Biochemist: An arginine sits between a lysine and a phenylalanine on a helix of our target, a NIL domain-containing protein from Actinomycetota. The binder is an antibody Fv, numbered sequentially along each chain.

Target: MTTSQRLFVSFPEALVDRPMVYEIIKRFDVIPSIRRANVEEHSGWTILEISGEAQSIADSIAYLEELGCTVNQMEGDVLQG

Starting Fv: VH: DVQLQESGPSLVKPSQTLSLTCSVTGDSGTVGIWSWIRKFPGNRLEYMGYVAYSGRSVYNPSLKSRISITRDTSKNQYYLDLNSVTTEDTATYYCANDPLDYWGQGTLVTVSA VL: DIVLTQSPATLSVTPGNSVSLSCRASQSVRKALHWYQQKSHESPRLLIKYASDRVSGIPSRFRGRGRGTRFRLSINSVETEDFGMYFCQQDFRRTSTFGGGTKLEIK

Folding the sequences together gives this model.
């Protein structure tokens, strides 16, 4: 069953150039949509809406956290407009 | 780019602990997932385990009782300890990042009386 | 554990000919299957990631395909620098596993 979650993902400088969105698509068959992003010289964040099987979304979150991201679940609202 | 280099003894006696260090240089030395892999005589590769950014480690079940993989983020170093070695642990040991696209040069460790 | 079975164990080929190497998984790894080359006295080199995505700098004669449990690596017009060991690796589940390897050698 396909569901979706909206996530606030922040990442340190060392991950700025890592193609994490590509990786979760390829590893877990999820469909991420980038709602917002801000990439600075030493850090970044993005709001991702990830669709897929519930376990695949959970695996994607765990993977991002293992890499060094901080992932916070949102209630589907956009944090900024 | 990331560069990895293994260091440690090349000869270890049976029943001792094999201890290796992976030194990482480059932009991402403190983030990501860092793995240890070994290649046995006869060209068989075995994934040994990894340590994540958080410091959490996950191990190959066949090694779980003997293996420890840890890190020191202040030094950008990753460590392998393999306890109670036997001659069957003779192998070339590699460290690598995830998704295993940067590998160290490898270090041959011989376990012999 | 997900077991990867590579075949054949050894493949002898004359340079210029084409070969195909097989990797089968004991359960689905979706597309999380990667191919490596290892020459004597060198570290493994990632060739193909996610079944079919060739890594930058890898010659176009290397091609991967497959999904689920059945995967192949093709090398068109084998060159002398291609001889060595080839391994598949899955990272779909925690603690990755490698196949047993295929040795590509000159005929």
């Amino acid at each position: 069953m396909t569901t979706s979650q909206r996530l606030f993902v922040s990442f340190p400088e060392a991950l700025v150039d890592r193609p994490m969105v590509y990786e979760i698509i390829k590893r877990f068959d999820v469909i991420p949509s980038i709602r917002r992003a801000n990439v600075e010289e030493h850090s970044g964040w993005t709001i991702l809406e990830i669709s897929g099987e519930a376990q695949s979304i959970a695996d994607s979150i765990a993977y991002l956290e293992e890499l060094g991201c901080t992932v916070n679940q949102m209630e589907g609202d956009v944090l900024q407009g | 780019d990331v560069q990895l280099q293994e260091s440690g003894p090349s000869l270890v006696k049976p029943s001792q602990t094999l201890s290796l260090t992976c030194s990482v240089t480059g932009d991402s030395g403190t983030v990501g997932i860092w793995s240890w892999i070994r290649k046995f005589p006869g060209n068989r590769l075995e994934y040994m385990g990894y340590v994540a950014y958080s410091g959490r480690s996950v191990y190959n079940p066949s090694l779980k009782s003997r293996i420890s993989i840890t890190r020191d983020t202040s030094k950008n170093q990753y460590y392998l300890d393999l306890n109670s070695v036997t001659t069957e642990d003779t192998a070339t040991y590699y460290c690598a990042n995830d998704p295993l696209d940067y590998w160290g040069q490898g270090t041959l460790v011989t376990v012999s009386a | 554990d997900i077991v990867l079975t590579q075949s054949p164990a050894t493949l002898s080929v004359t340079p210029g000919n084409s070969v195909s190497l097989s990797c089968r998984a004991s359960q689905s790894v979706r597309k999380a299957l990667h191919w490596y080359q290892q020459k004597s006295h060198e570290s493994p080199r990632l060739l193909i990631k996610y079944a079919s995505d060739r890594v930058s700098g890898i010659p176009s004669r290397f091609r991967g395909r497959g999904r689920g449990t059945r995967f192949r690596l093709s090398i068109n017009s084998v060159e002398t620098e291609d001889f060595g060991m080839y391994f598949c690796q899955q990272d779909f589940r925690r603690t990755s596993t490698f196949g047993g390897g295929t040795k590509l050698e000159i005929k």

How does the antibody meet that arginine, R27?

Structural biologist: Through light-chain Y50 and D91, while the heavy chain covers target Y63, E66 and L67. All structures and binding changes here are computed, not measured. Residues I give without a chain are the target's.

Biochemist: Would the replacement heavy-chain Y53E tighten or loosen the grip?

Structural biologist: Neither, likely, so the parent sequence stays. This CDR-H2 tyrosine lies against L67 and G68, its backbone hydrogen-bonded to E66. Glutamate loses that bond and only grazes the surface, suggesting the ring is dispensable.

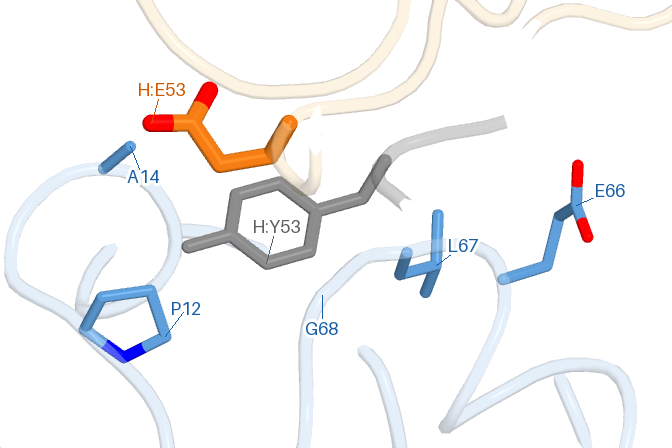
Heavy-chain Y53E near E66, L67 and G68, with the old side chain gray, the new one orange and target residues blue. Throughout, dashed lines are the polar contacts of just the one model drawn; the discussion ignores those that don't recur across predictions.

Biochemist: Is heavy-chain A52D with light-chain R30N, K31Q and Y50E a gain, a loss or neutral?

Structural biologist: A large predicted loss, with a shifted pose. Light-chain E50 pairs with R27 but approaches negative E23, and light-chain N30 gives up the salt bridges to D29 and E53. Heavy-chain D52 loses alanine's snug contact with E66. Charge mismatch plausibly contributes.

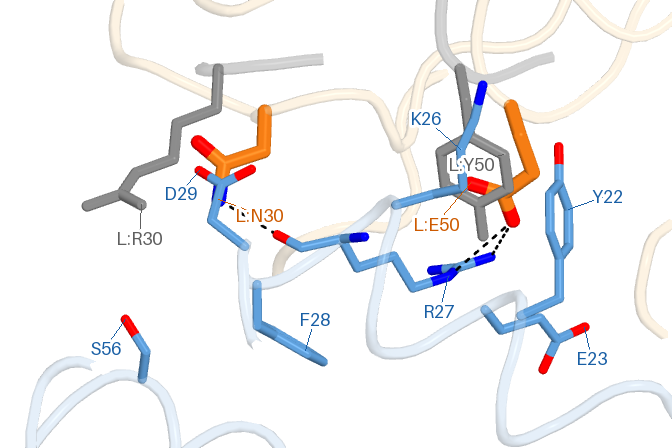
Light-chain Y50E and R30N near E23, K26, R27 and D29.

Biochemist: Is binding lower or higher after light-chain Y50W?

Structural biologist: Lower, in the model. Tryptophan covers Y22, K26 and R27 as this CDR-L2 tyrosine does, but nearby light-chain salt bridges to K26, D29 and target E53 disappear. The bigger ring may unsettle its neighbours.

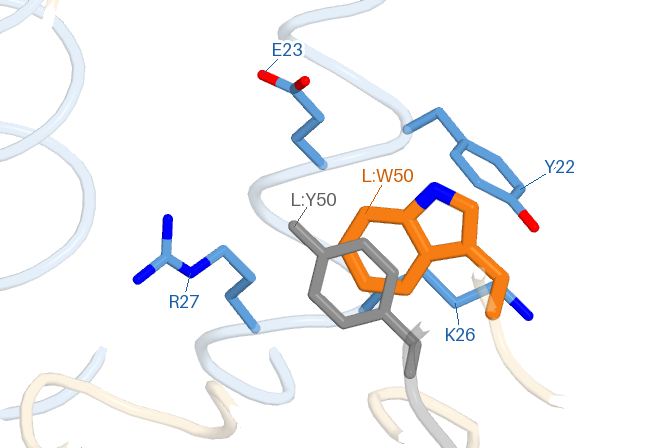
Light-chain Y50W beside Y22, K26 and R27.

Biochemist: Does light-chain D53E improve, impair or maintain binding?

Structural biologist: It likely improves it, and this candidate becomes the parent sequence. Glutamate keeps the hydrogen bond to Y22 and salt bridge to K26. Light-chain A32 and F92 gain contact with R27 and F28 respectively, though heavy-chain D98 loses its salt bridge to R18. Perhaps the extra reach lets the light chain settle better.

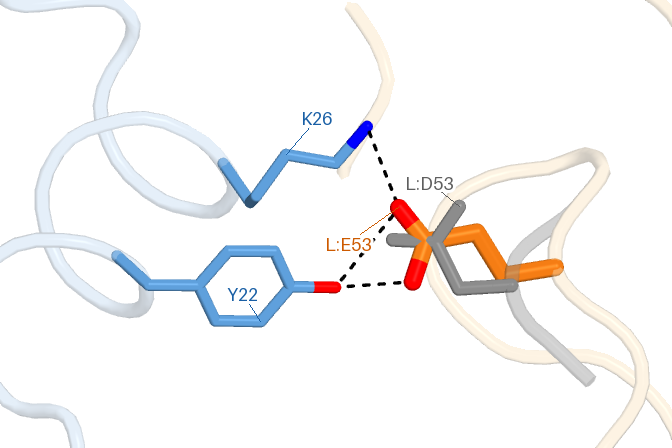
Light-chain D53E beside Y22 and K26.

Biochemist: What do heavy-chain G32F, Y53W and D98A do to the grip?

Structural biologist: They are predicted to loosen it greatly, leaving no dependable pose. In the parent sequence, heavy-chain G32 bonds backbone to backbone with L67, and heavy-chain D98 in CDR-H3 engages R18, R27 and Y63. Added bulk or the missing carboxylate could be responsible.

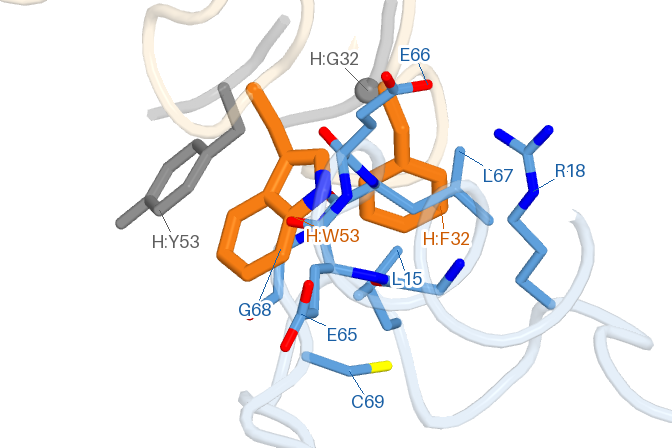
Heavy-chain Y53W and G32F, laid onto the parent pose, near L15, E66 and L67.

Biochemist: How would you label heavy-chain G32Y with light-chain A32D and D91M?

Structural biologist: A large computed loss, with the placement uncertain. A ring replaces the glycine beside L67, the alanine against R27 becomes charged, and methionine cannot keep the CDR-L3 salt bridge to R27. Their effects cannot be separated.

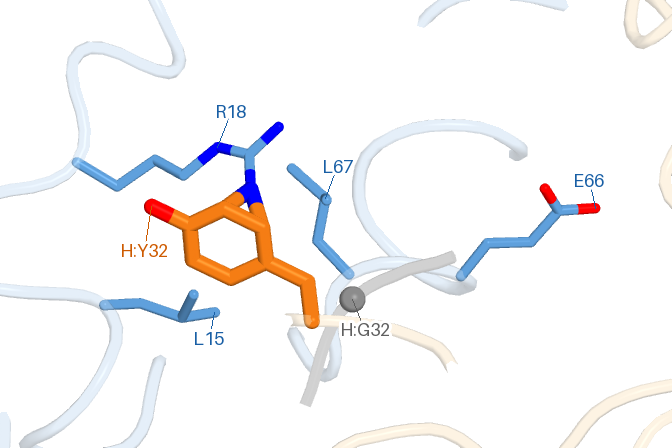
Heavy-chain G32Y near L15, R18 and L67.

Biochemist: Lower or higher binding with light-chain F92V?

Structural biologist: Lower, by prediction. Phenylalanine rests against F28, whereas valine scarcely reaches it, and light-chain A32 loses contact with R27. This CDR-L3 position seems to need a larger side chain.

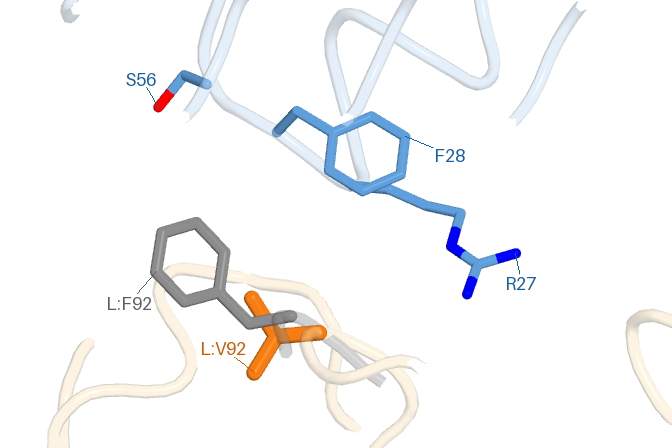
Light-chain F92V beside R27 and F28.

Biochemist: What is your estimate for light-chain K31R?

Structural biologist: It likely impairs binding. The CDR-L1 lysine only brushes K26, while arginine brings its positive charge close. Repulsion may outweigh the salt bridge that heavy-chain D98 regains with R18.

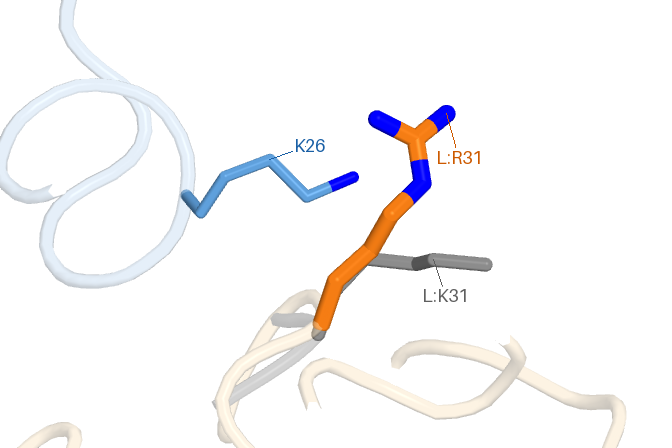
Light-chain K31R beside K26.

Biochemist: Would heavy-chain T30I and I33R with light-chain F92Y tighten or loosen the grip?

Structural biologist: Tighten it, the model says, so all three carry forward. Heavy-chain R33 in CDR-H1 keeps isoleucine's contact with Y63 and forms a salt bridge to E66, despite nearing positive R27. Light-chain Y92 covers R27 as well as F28. Heavy-chain position 30 makes no lasting contact either way. The bridge and broader ring contact are plausible contributors, but neither is isolated.

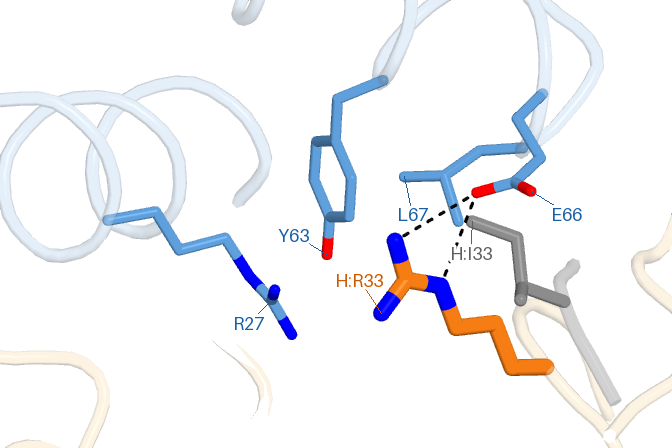
Heavy-chain I33R among R27, Y63, E66 and L67.

Biochemist: Gain, loss or neutral for heavy-chain Y50V with light-chain R30F and R93H?

Structural biologist: A large predicted loss, without a reliable pose. The original residues all meet target acids: heavy-chain Y50 hydrogen-bonds to E66, while light-chain R30 and R93 pair with D29 and D59. Removing those polar partners together is probably costly.

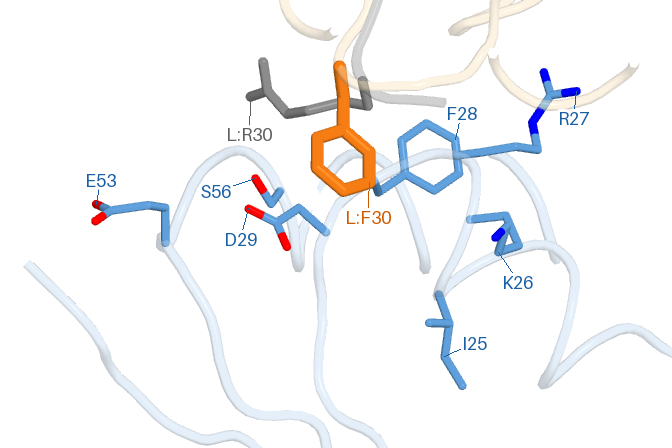
Light-chain R30F near R27, F28 and D29.

Biochemist: Is binding lower or higher after heavy-chain Y50M?

Structural biologist: Lower in the prediction. Methionine still touches E66 but lacks the hydroxyl that bonds to it. Heavy-chain R33 also loses Y63, and heavy-chain D98 its bridge to R27, so the tyrosine may help organise the surrounding interface.

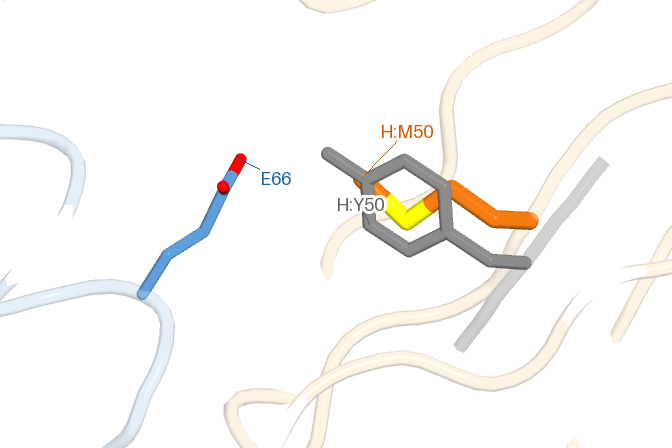
Heavy-chain Y50M beside E66.

Biochemist: Do heavy-chain Y53I and R56E with light-chain R30F and Y92F improve, impair or maintain binding?

Structural biologist: They likely impair it severely. Heavy-chain E56 puts a negative charge beside E66, and light-chain F30 touches D29 without arginine's salt bridge. Heavy-chain I53 still meets L67, and light-chain F92 keeps R27 and F28, so I suspect the charge changes.

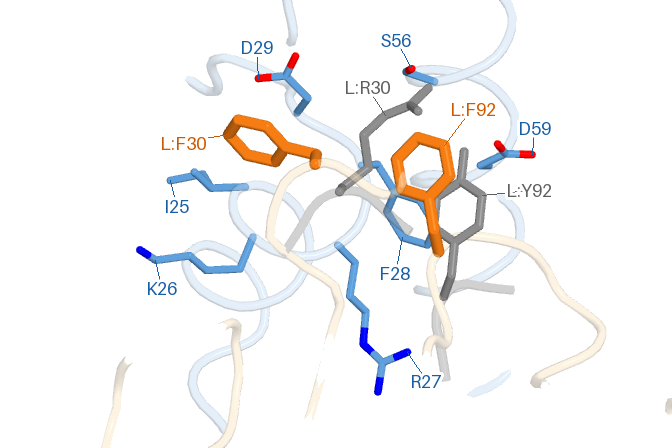
Light-chain R30F and Y92F near R27, F28 and D29.

Biochemist: Tighter or looser with heavy-chain S28V, G29L and Y53G plus light-chain T95N?

Structural biologist: Tighter, as modelled, and this is the new parent sequence. Heavy-chain G53 trades the ring's contacts with L67 and G68 for a backbone hydrogen bond to E66, perhaps helped by glycine's flexibility. Heavy-chain V28 skims A14, and the other two make no persistent contact. No single replacement can take the credit.

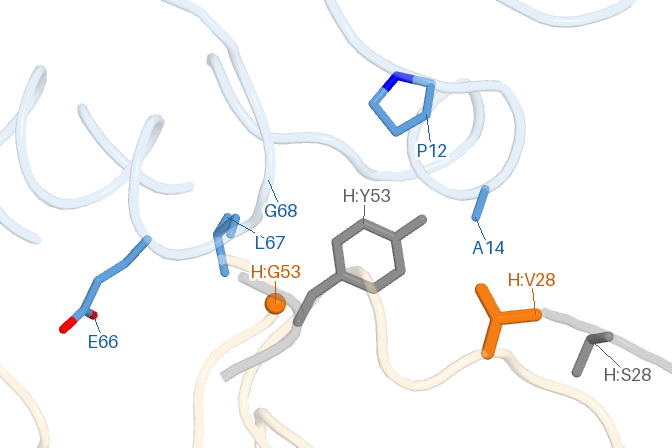
Heavy-chain Y53G and S28V near A14, E66, L67 and G68.

Biochemist: Which label fits heavy-chain G32A and S54A with light-chain Y50I?

Structural biologist: Loss, predicted to be large, with no trustworthy docking. In the parent sequence, heavy-chain G32 and S54 make backbone bonds to L67 and E66, and light-chain Y50 spans Y22, E23, K26 and R27, hydrogen-bonding to the last. Isoleucine probably cannot match that ring, and a methyl may crowd the glycine's site.

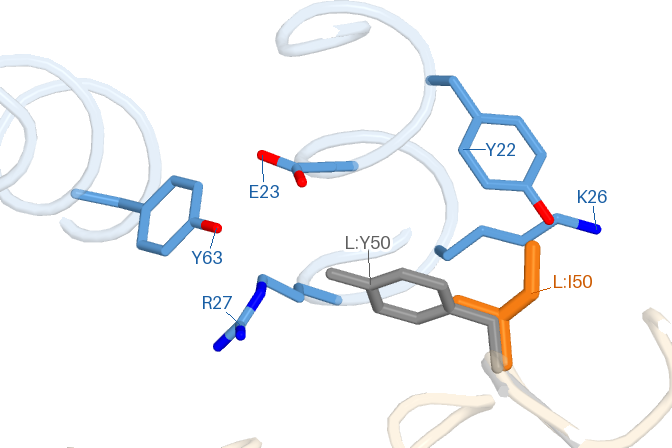
Light-chain Y50I, laid onto the parent pose, near Y22, E23, K26 and R27.

Biochemist: Does binding fall or rise with heavy-chain R33D, Y50Q and A52R plus light-chain K31Q?

Structural biologist: It is expected to fall steeply. Heavy-chain D33 abandons E66 and Y63 for R18, and heavy-chain Q50 loses E66. Heavy-chain R52 bridges to E66 but nears positive R18, and heavy-chain backbone bonds to E66 and L67 vanish. Light-chain Q31 hydrogen-bonds to K26, apparently too little compensation.

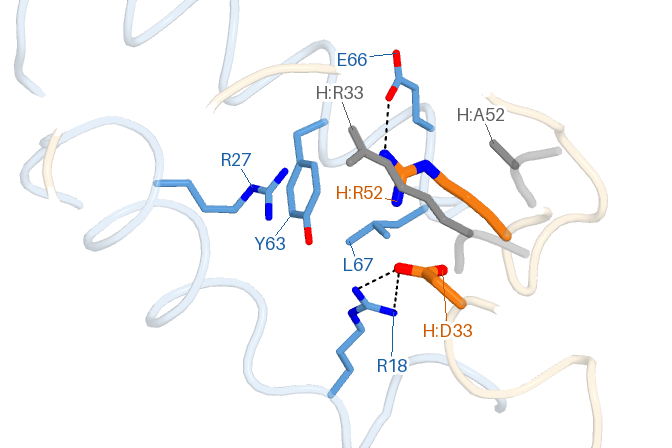
Heavy-chain R33D and A52R near R18, Y63 and E66.

Biochemist: Your estimate for heavy-chain V31A with light-chain A32V and D91T?

Structural biologist: They likely impair binding. Heavy-chain A31 still touches A14 and L15, and light-chain V32 still touches R27. Light-chain T91, however, loses both the salt bridge and the backbone hydrogen bond to R27, making it the likeliest cause.

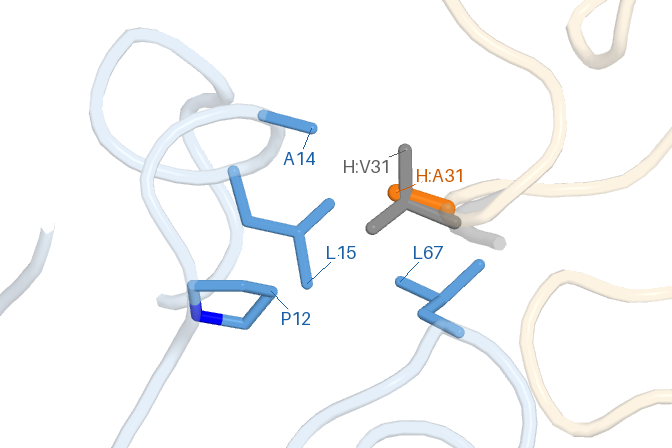
Heavy-chain V31A beside A14 and L15.

Biochemist: Would heavy-chain G53K and D98G with light-chain Y92W tighten or loosen the grip?

Structural biologist: Loosen it greatly, by computation, and the pose becomes uncertain. Heavy-chain G98 cannot keep the salt bridges to R18 and R27. Lysine may also disturb the backbone approach to E66, and tryptophan may fit R27 and F28 less well.

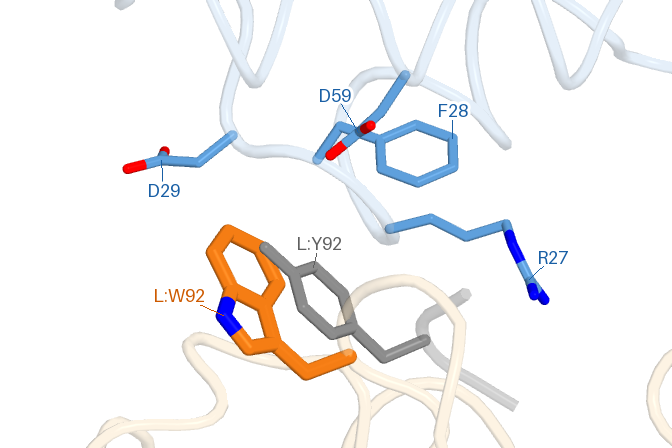
Light-chain Y92W near R27 and F28.

Biochemist: Which candidate is best overall?

Structural biologist: The one carrying heavy-chain S28V, G29L, T30I, I33R and Y53G with light-chain D53E, F92Y and T95N. It is predicted to bind far better than the start, with a confidently modelled interface.

Final Fv: VH: DVQLQESGPSLVKPSQTLSLTCSVTGDVLIVGRWSWIRKFPGNRLEYMGYVAGSGRSVYNPSLKSRISITRDTSKNQYYLDLNSVTTEDTATYYCANDPLDYWGQGTLVTVSA VL: DIVLTQSPATLSVTPGNSVSLSCRASQSVRKALHWYQQKSHESPRLLIKYASERVSGIPSRFRGRGRGTRFRLSINSVETEDFGMYFCQQDYRRNSTFGGGTKLEIK

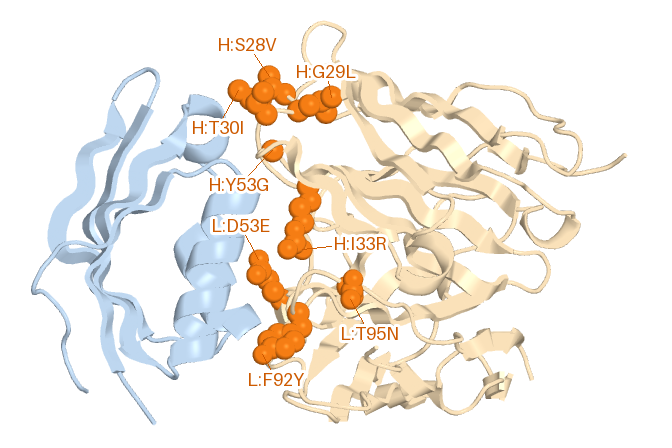
The final complex, with the target pale blue, the binder pale orange and side chains differing from the start as orange spheres.

Biochemist: What does this target want from a binder?

Structural biologist: The predictions favor complementary charges around R27 and E66. R27 takes aspartates at light-chain 91 and heavy-chain 98, the latter also reaching R18. E66 takes tyrosine at heavy-chain 50, arginine at heavy-chain 33, and backbone bonds from heavy-chain G53 and S54, with heavy-chain G32 bonding to neighbouring L67. Light-chain arginines 30 and 93 suit D29 and D59. Several of these preferences rest only on combined replacements.

Single replacements support both chains' Y50, glutamate at light-chain 53 beside Y22, and an aromatic ring at light-chain 92 against F28. The predictions argue against tryptophan at light-chain 50 and arginine at light-chain 31 and, less directly, against acids facing E66, bulk at heavy-chain 32, or removing the aspartates that hold R27.